Student: The site on this FeoA family protein, from Candidatus Colimorpha enterica, features an arginine on a loop, between a strand and a helix.

The target is: MTRKMSELKPGQSGRVTELHNTGDIRRRLLDLGFTPGSVVRCIGKSPLGDPTAFSVKGTVIAVRRADSEKITVAAEERKDNYR

The starting nanobody is: QVQLQESGGGLVQAGGSLRLSCAASGSITSDSVMGWYRQAPGKEREFVAGIFWAGITAYADSVKGRFTISRDNAKNTVYLQMNSLKPEDTAVYYCAVSLGSGSIFVATDPRAYDYWGQGTQVTVSS

Structure prediction before any mutation:
């Protein structure tokens, strides 16, 4: 089952399946590790609600919803011990 | 317009500690990202630590476990507690802030930061 990366809640992870981003933003996301097969974890939203911080390949990256909604992920099983 | 002023640098023996401060003047918010970078002579400026919102932090591998970044939003100040200092930590330390204007923010990309301080020298003798 796939969903948008923007739909991950804090503590949830997903494995990247596709990127529908285009242009320089797509290239930059791929270079940062948002590639098919990579695991991304949602860390938390800014106090203003956007952007959201994600962890990928050990790096914390903030991504605006307009870009994270264009990345699809396959849901990873939630590990409740994160809370 | 934001201005940043670092303080707390100096000369310290290996194994010692220093606490750097960076006071921001101007308009910053709780969702601004603040960070510390350092530059040794002849080297590129490198990421040390960053602090996002809600206690989210990032550290360079070389300083994990020894350095702690924190912020006091009421004082618009970011701190870097540096413990177990090594001669390799000798550098000018720069404070930086991003106001969050881009689509993607990467704490380890110096181009992601909008304002920079003038730097404070840290020298660690053996």

How do they meet?

Tutor: Every structure and binding outcome here is computed, not measured. Numbering runs sequentially along each chain, without an antibody scheme. That arginine is the target's Arg64. The binder's CDR3 hydrogen-bonds to it and to the strand at Ala62, and reaches the helix carrying Arg28. CDR1 and CDR2 meet the target's loop around Pro47, and CDR2 also covers neighboring strands.

Student: What does S103G/V106L do in CDR3?

Tutor: Predicted binding is much weaker. Gly103 keeps the backbone bond to the target's Arg64 but has no hydroxyl for Asp67, while Leu106 touches Leu32 as valine did. The lost bond may outweigh new contacts from the binder's Phe105, though neither swap is isolated.

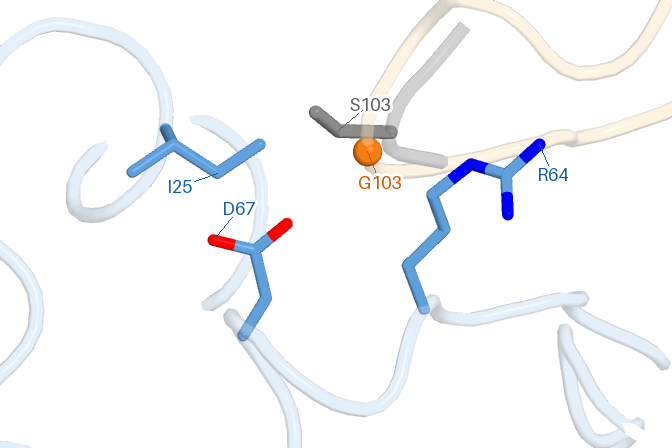
S103G beside target Ile25, Arg64 and Asp67, with the old side chain gray, the new orange and target residues blue. In every panel, a dashed line is a polar contact in that particular model; some don't hold up in repeat predictions, and the text doesn't count them.

Student: And G100D/A107L?

Tutor: The predicted effect is negative. Asp100 trades a backbone hydrogen bond for a salt bridge with the target's Arg64, and Leu107 bonds to Val60 through the backbone. The binder's Trp53 loses its bond to Lys45. Glycine's flexibility may matter more than the added charge pair.

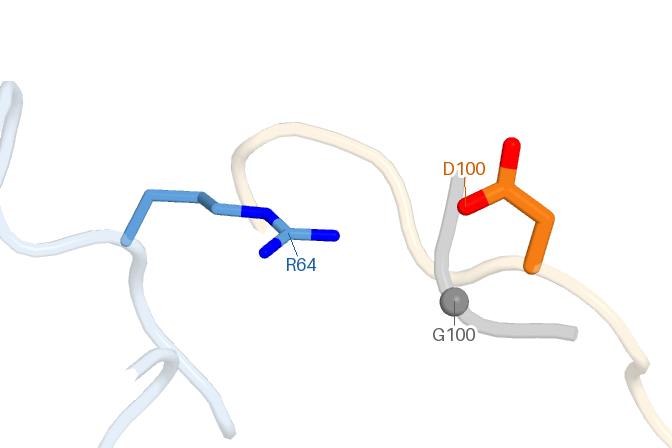
G100D beside target Arg64.

Student: What about F52P/G100R/S101E/A107L?

Tutor: It is predicted to bind worse. Pro52 abandons the target's Val60 and Ala62, which phenylalanine covered, and Glu101 finds no lasting partner. Arg100 reaches Pro51 but brings positive charge near Arg64. Leu107 gains contact with Val60, apparently too little to compensate.

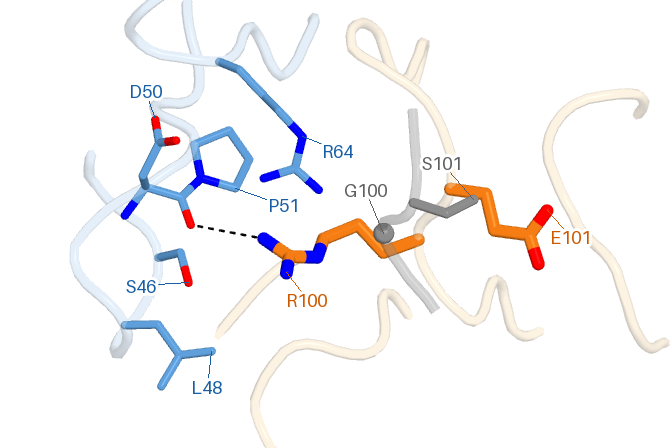
G100R and S101E with target Ser46, Leu48, Asp50, Pro51 and Arg64.

Student: How does W53Y/S103D fare?

Tutor: It is disfavored by the calculation. The smaller Tyr53 bonds to the target's Ala53 backbone instead of Lys45's, but stops packing against Thr52, Ala53 and Ala62. Asp103 replaces a hydrogen bond to Asp67 with a like charge. Either could hurt.

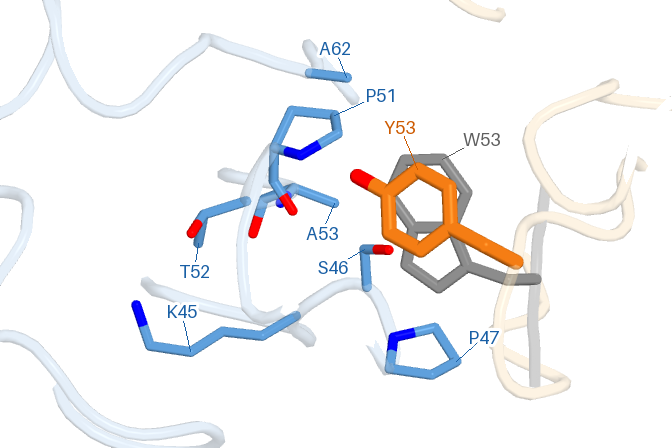
W53Y with target Lys45, Ser46, Pro47, Pro51 and Ala62.

Student: Take F52L/G102R/S103V/D109F.

Tutor: That is predicted to impair binding greatly. No reliable complex emerges, so new contacts are unknown. The swaps remove the ring over the target's Val60, the hydroxyl for Asp67 and the acid paired with Arg28.

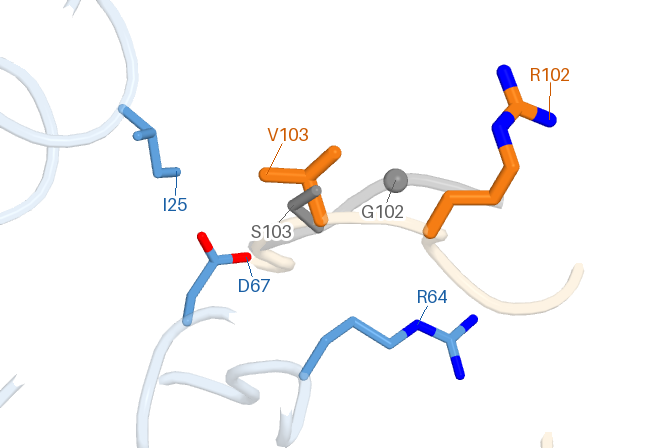
S103V and G102R near target Ile25, Arg64 and Asp67.

Student: And D31E/S103V?

Tutor: Predicted binding is far weaker. In CDR1, Glu31 rests against the target's Leu48 just as aspartate did. Val103 touches Ile25 but loses the bonds to both Arg64 and Asp67, making it the likelier cause.

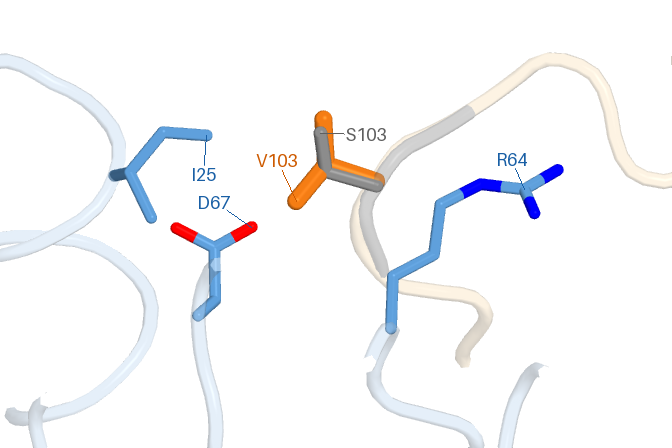
S103V with target Ile25, Arg64 and Asp67.

Student: What about D31E/A112D?

Tutor: Predicted binding is much stronger, and this becomes the current lead. Glu31, one carbon longer than aspartate, now hydrogen-bonds to the target's Ser46 and Leu48 backbone. Asp112 adds a salt bridge to Arg28 where alanine had no lasting contact, although the binder's Arg111 also comes near that positive charge. Both swaps carry forward, and their shares cannot be separated.

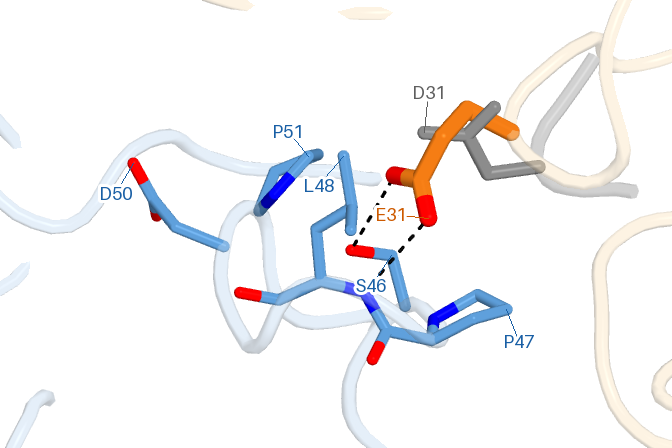
D31E with target Ser46, Pro47 and Leu48.

Student: From that lead, what does E31W/S103G/F105V/A107R give?

Tutor: The predicted effect is strongly negative, and the binder cannot be placed with confidence. It gives up the side chains that bonded to the target's Ser46 and Asp67, but no single swap can be blamed.

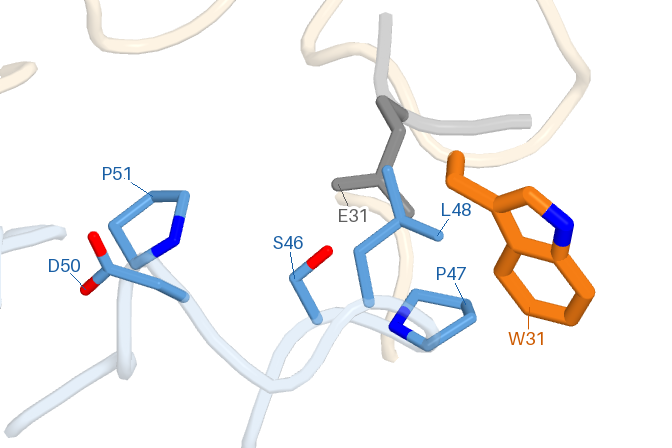
E31W near target Ser46, Pro47 and Leu48.

Student: How about S30A/I104F?

Tutor: It is predicted to bind far worse. Ala30 loses serine's faint contact with the target's Pro47. Phe104 keeps isoleucine's partners, Ile25 and Leu29, and adds Arg28, Leu32 and Val63. Those gains don't explain the result; perhaps the ring crowds the helix.

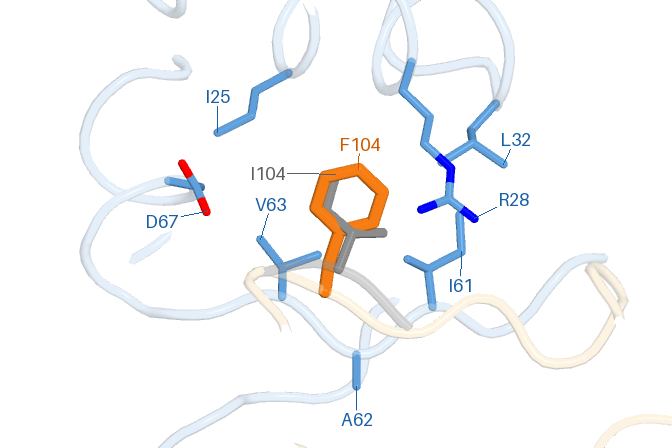
I104F with target Ile25, Arg28, Leu32 and Val63.

Student: And W53Y/G100D together?

Tutor: The calculation strongly disfavors them. Tyr53 again covers less, releasing the target's Thr52, Ala53 and Ala62, and the binder's Glu31 loses its bond to Leu48. Asp100 pairs with Arg64, again without rescuing the variant.

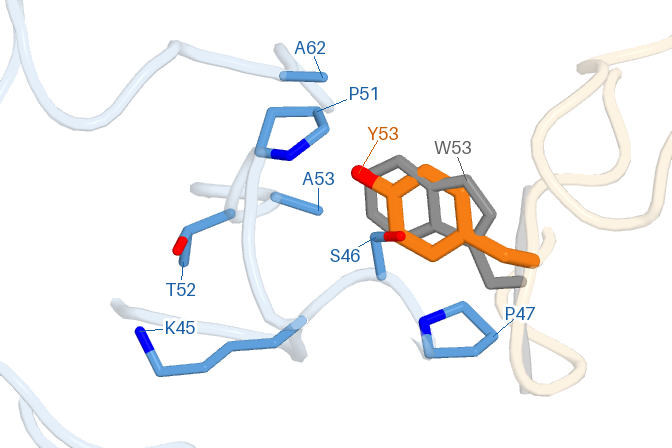
W53Y with target Pro47, Pro51, Thr52, Ala53 and Ala62.

Student: What happens with G100T/F105Y?

Tutor: Predicted binding is much weaker. Both positions keep their backbone bonds, to the target's Arg64 and Ala62 respectively, and Tyr105 adds packing against Ala62. The contacts offer no explanation, though branched threonine might restrict a loop shape that glycine allows.

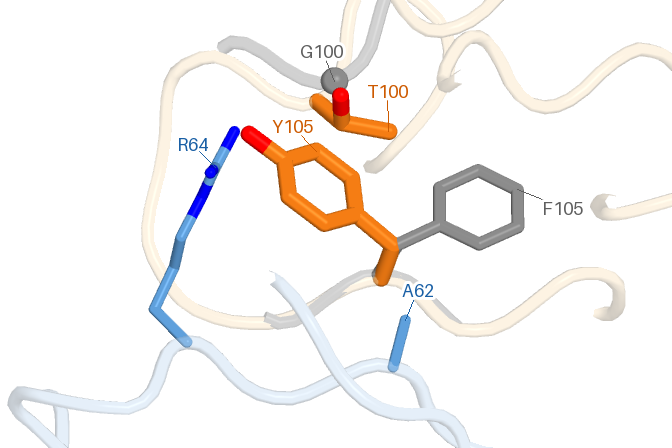
F105Y and G100T with target Ala62 and Arg64.

Student: Consider W53V/F105Y/V106W/D112Q.

Tutor: This is predicted to impair binding severely, and no dependable pose appears. Valine is probably too small to replace tryptophan against the target's loop, tryptophan at 106 may crowd Leu32 and Ile61, and glutamine lacks the charge for Arg28.

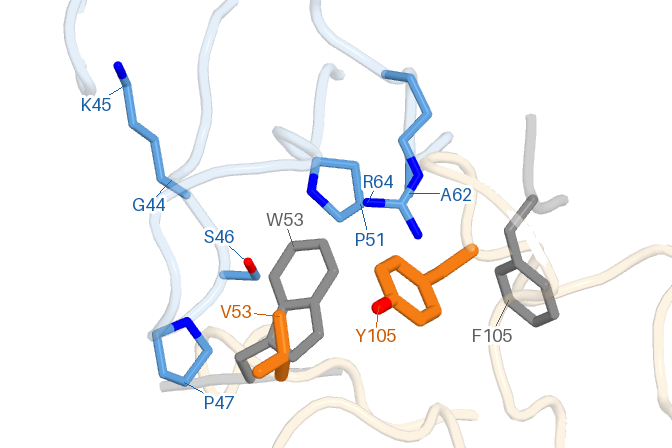
W53V and F105Y near target Pro47, Pro51 and Ala62, with the variant laid onto the earlier design's pose.

Student: What about V106I/D109S?

Tutor: Predicted binding is essentially unchanged, so the current lead stays. Ile106 meets the target's Leu32 and Ile61 as valine did. Ser109 gives up a salt bridge and only grazes Arg28. The binder's Asp112 may cover that loss, or new contacts from Ile104 and Ala107 may offset it.

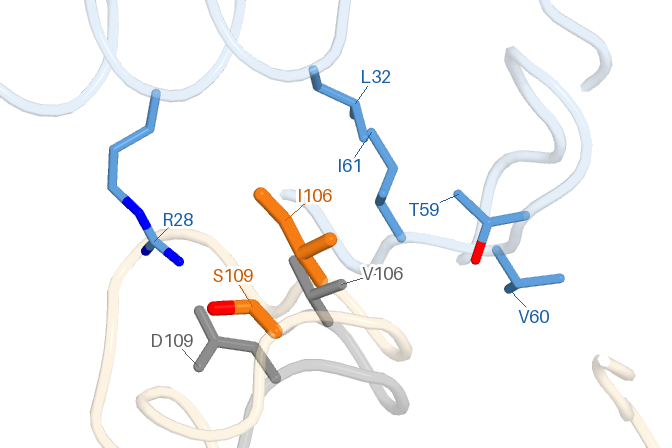
V106I and D109S with target Arg28, Leu32 and Ile61.

Student: And A58M/S103W/F105I/V106Y?

Tutor: The predicted effect is very negative. Met58 and Tyr106 both reach the target's Thr59, Ile105 lies against Ala62, and Trp103 leans on Ile25 and Arg28. Yet the bond to Asp67 is gone, and the added packing does not appear to replace it.

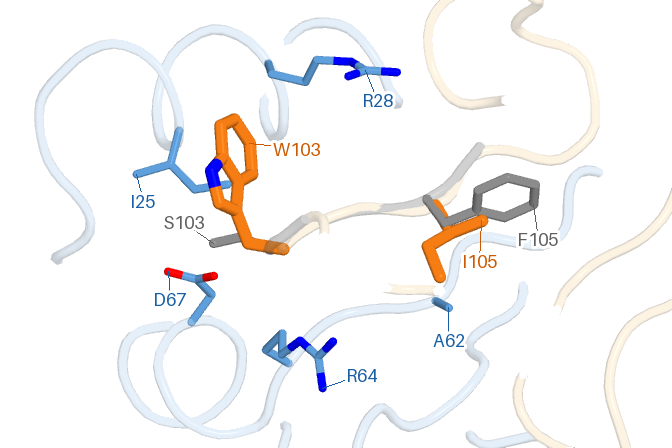
S103W and F105I with target Ile25, Arg28, Ala62, Arg64 and Asp67.

Student: How does I56Y/T57Q/G102D/D109P do?

Tutor: It is predicted to bind much worse, with no trustworthy placement. Ile56 had fitted against the target's Ile43 and Gly44, where tyrosine may be too bulky. Losing a glycine and adding a proline could also distort CDR3.

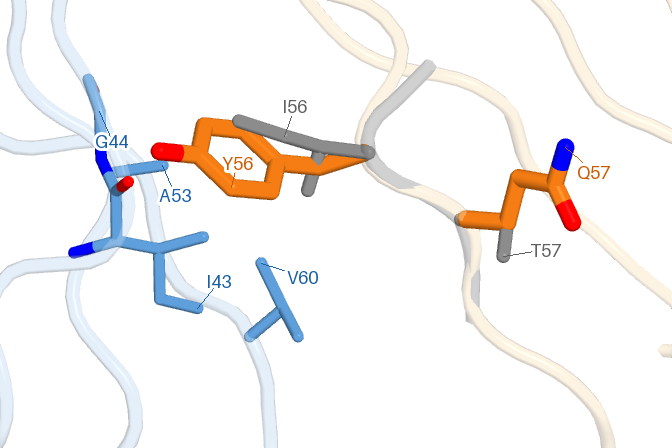
I56Y and T57Q near target Ile43, Gly44 and Val60, with the variant laid onto the earlier design's pose.

Student: What of S30G/W53Y/G100Y/D112E?

Tutor: It is heavily disfavored by the calculation. Glu112 preserves the salt bridge to the target's Arg28, and Tyr100 trades its backbone bond for packing against Pro51, Ala62 and Arg64. But Tyr53 retains only Ser46 and Pro51, while Gly30 and Glu31 lose touch, suggesting a loosened grip on the target's loop.

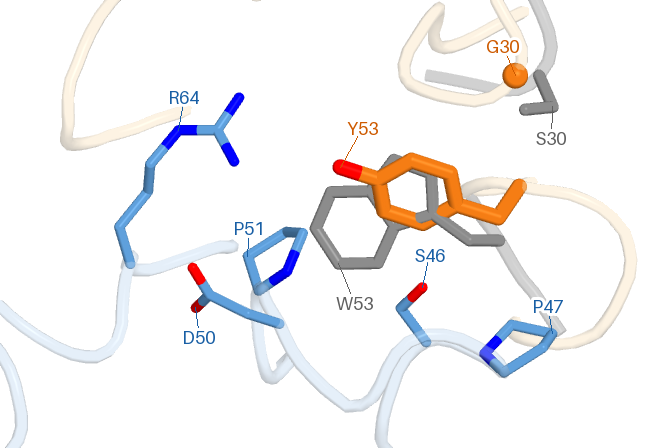
W53Y and S30G near target Ser46, Pro47 and Pro51, with the old binder laid onto the new pose.

Student: And E31Y/D109R?

Tutor: Predicted binding is far weaker. Tyr31 lies against the target's Pro47 and Leu48 without glutamate's hydrogen bonds. Arg109 turns attraction to Arg28 into likely repulsion, and the binder's Ser103 loses Asp67.

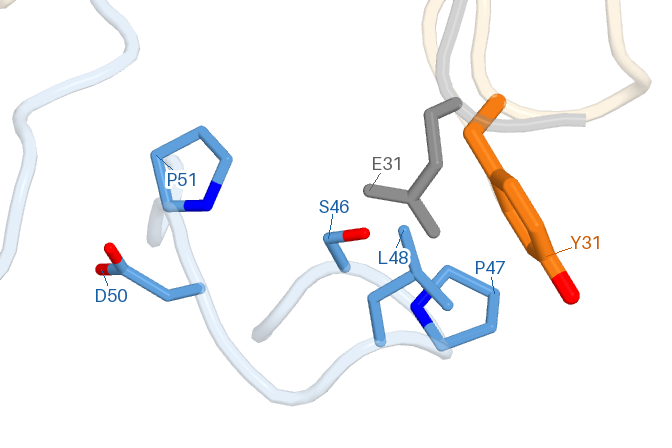
E31Y with target Ser46, Pro47 and Leu48.

Student: What does S30V/G55S/A58V/Y113W do?

Tutor: It is predicted to improve binding, and all four swaps enter the current lead. Val30 and Val58 turn glancing contacts with the target's Pro47 and Val60, respectively, into nonpolar packing. Ser55 and Trp113 make no lasting target contact. The valines are the plausible contributors, though neither is tested alone.

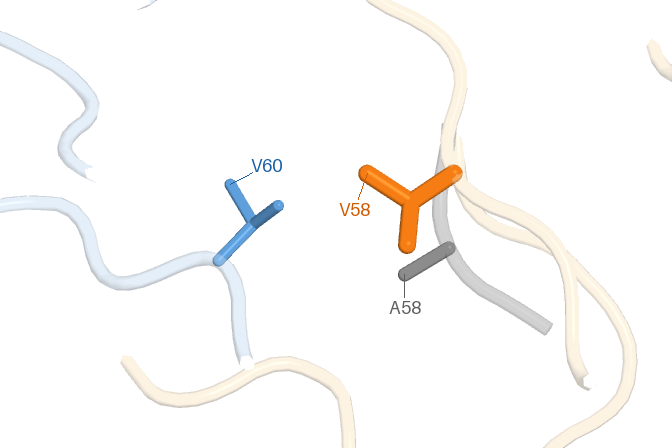
A58V beside target Val60.

Student: From there, what about V58I/S103G/A107G/D112P?

Tutor: The predicted effect is sharply negative. Ile58 adds the target's Thr59, and Gly107 still skims Val60. However, Gly103 drops the bond to Asp67 and Pro112 the salt bridge to Arg28, probably the costlier changes.

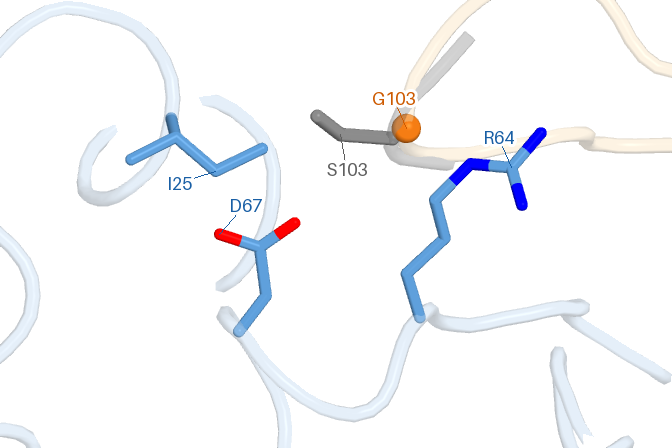
S103G with target Ile25, Arg64 and Asp67.

Student: Which design comes out best overall?

Tutor: The one carrying S30V/D31E/G55S/A58V/A112D/Y113W, which is predicted to bind far better than the start, with a confidently modelled interface.

Its sequence is: QVQLQESGGGLVQAGGSLRLSCAASGSITVESVMGWYRQAPGKEREFVAGIFWASITVYADSVKGRFTISRDNAKNTVYLQMNSLKPEDTAVYYCAVSLGSGSIFVATDPRDWDYWGQGTQVTVSS

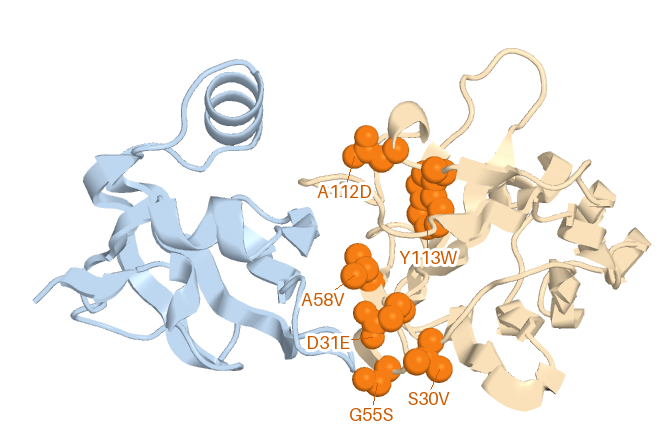
The whole final complex, with the target pale blue, the binder pale orange and side chains that differ from the start as orange spheres.

Student: So what does this target want from a binder?

Tutor: In CDR3, the predictions favor backbone bonds to the target's Ala62 and Arg64, with Phe105, Gly100 and Ser103 retained. Serine's hydroxyl also serves Asp67, and every variant replacing it fares worse, though always alongside other swaps. The target's helix suits Ile104, valine or isoleucine at 106, and negative charge near Arg28, from Asp112 and the apparently more dispensable Asp109.

In CDR1 and CDR2, they favor Glu31 for hydrogen bonds to the target's Ser46 and Leu48, broad Trp53 against the loop and strands, and nonpolar Val30, Phe52, Ile56 and Val58 over Pro47, Ile43 and Val60.

They disfavor variants that shrink Trp53, give position 100 a side chain, put large rings at 103, 104 or 106, or place like charges beside the target's Arg28, Arg64 or Asp67. Extra contacts alone do not ensure stronger predicted binding.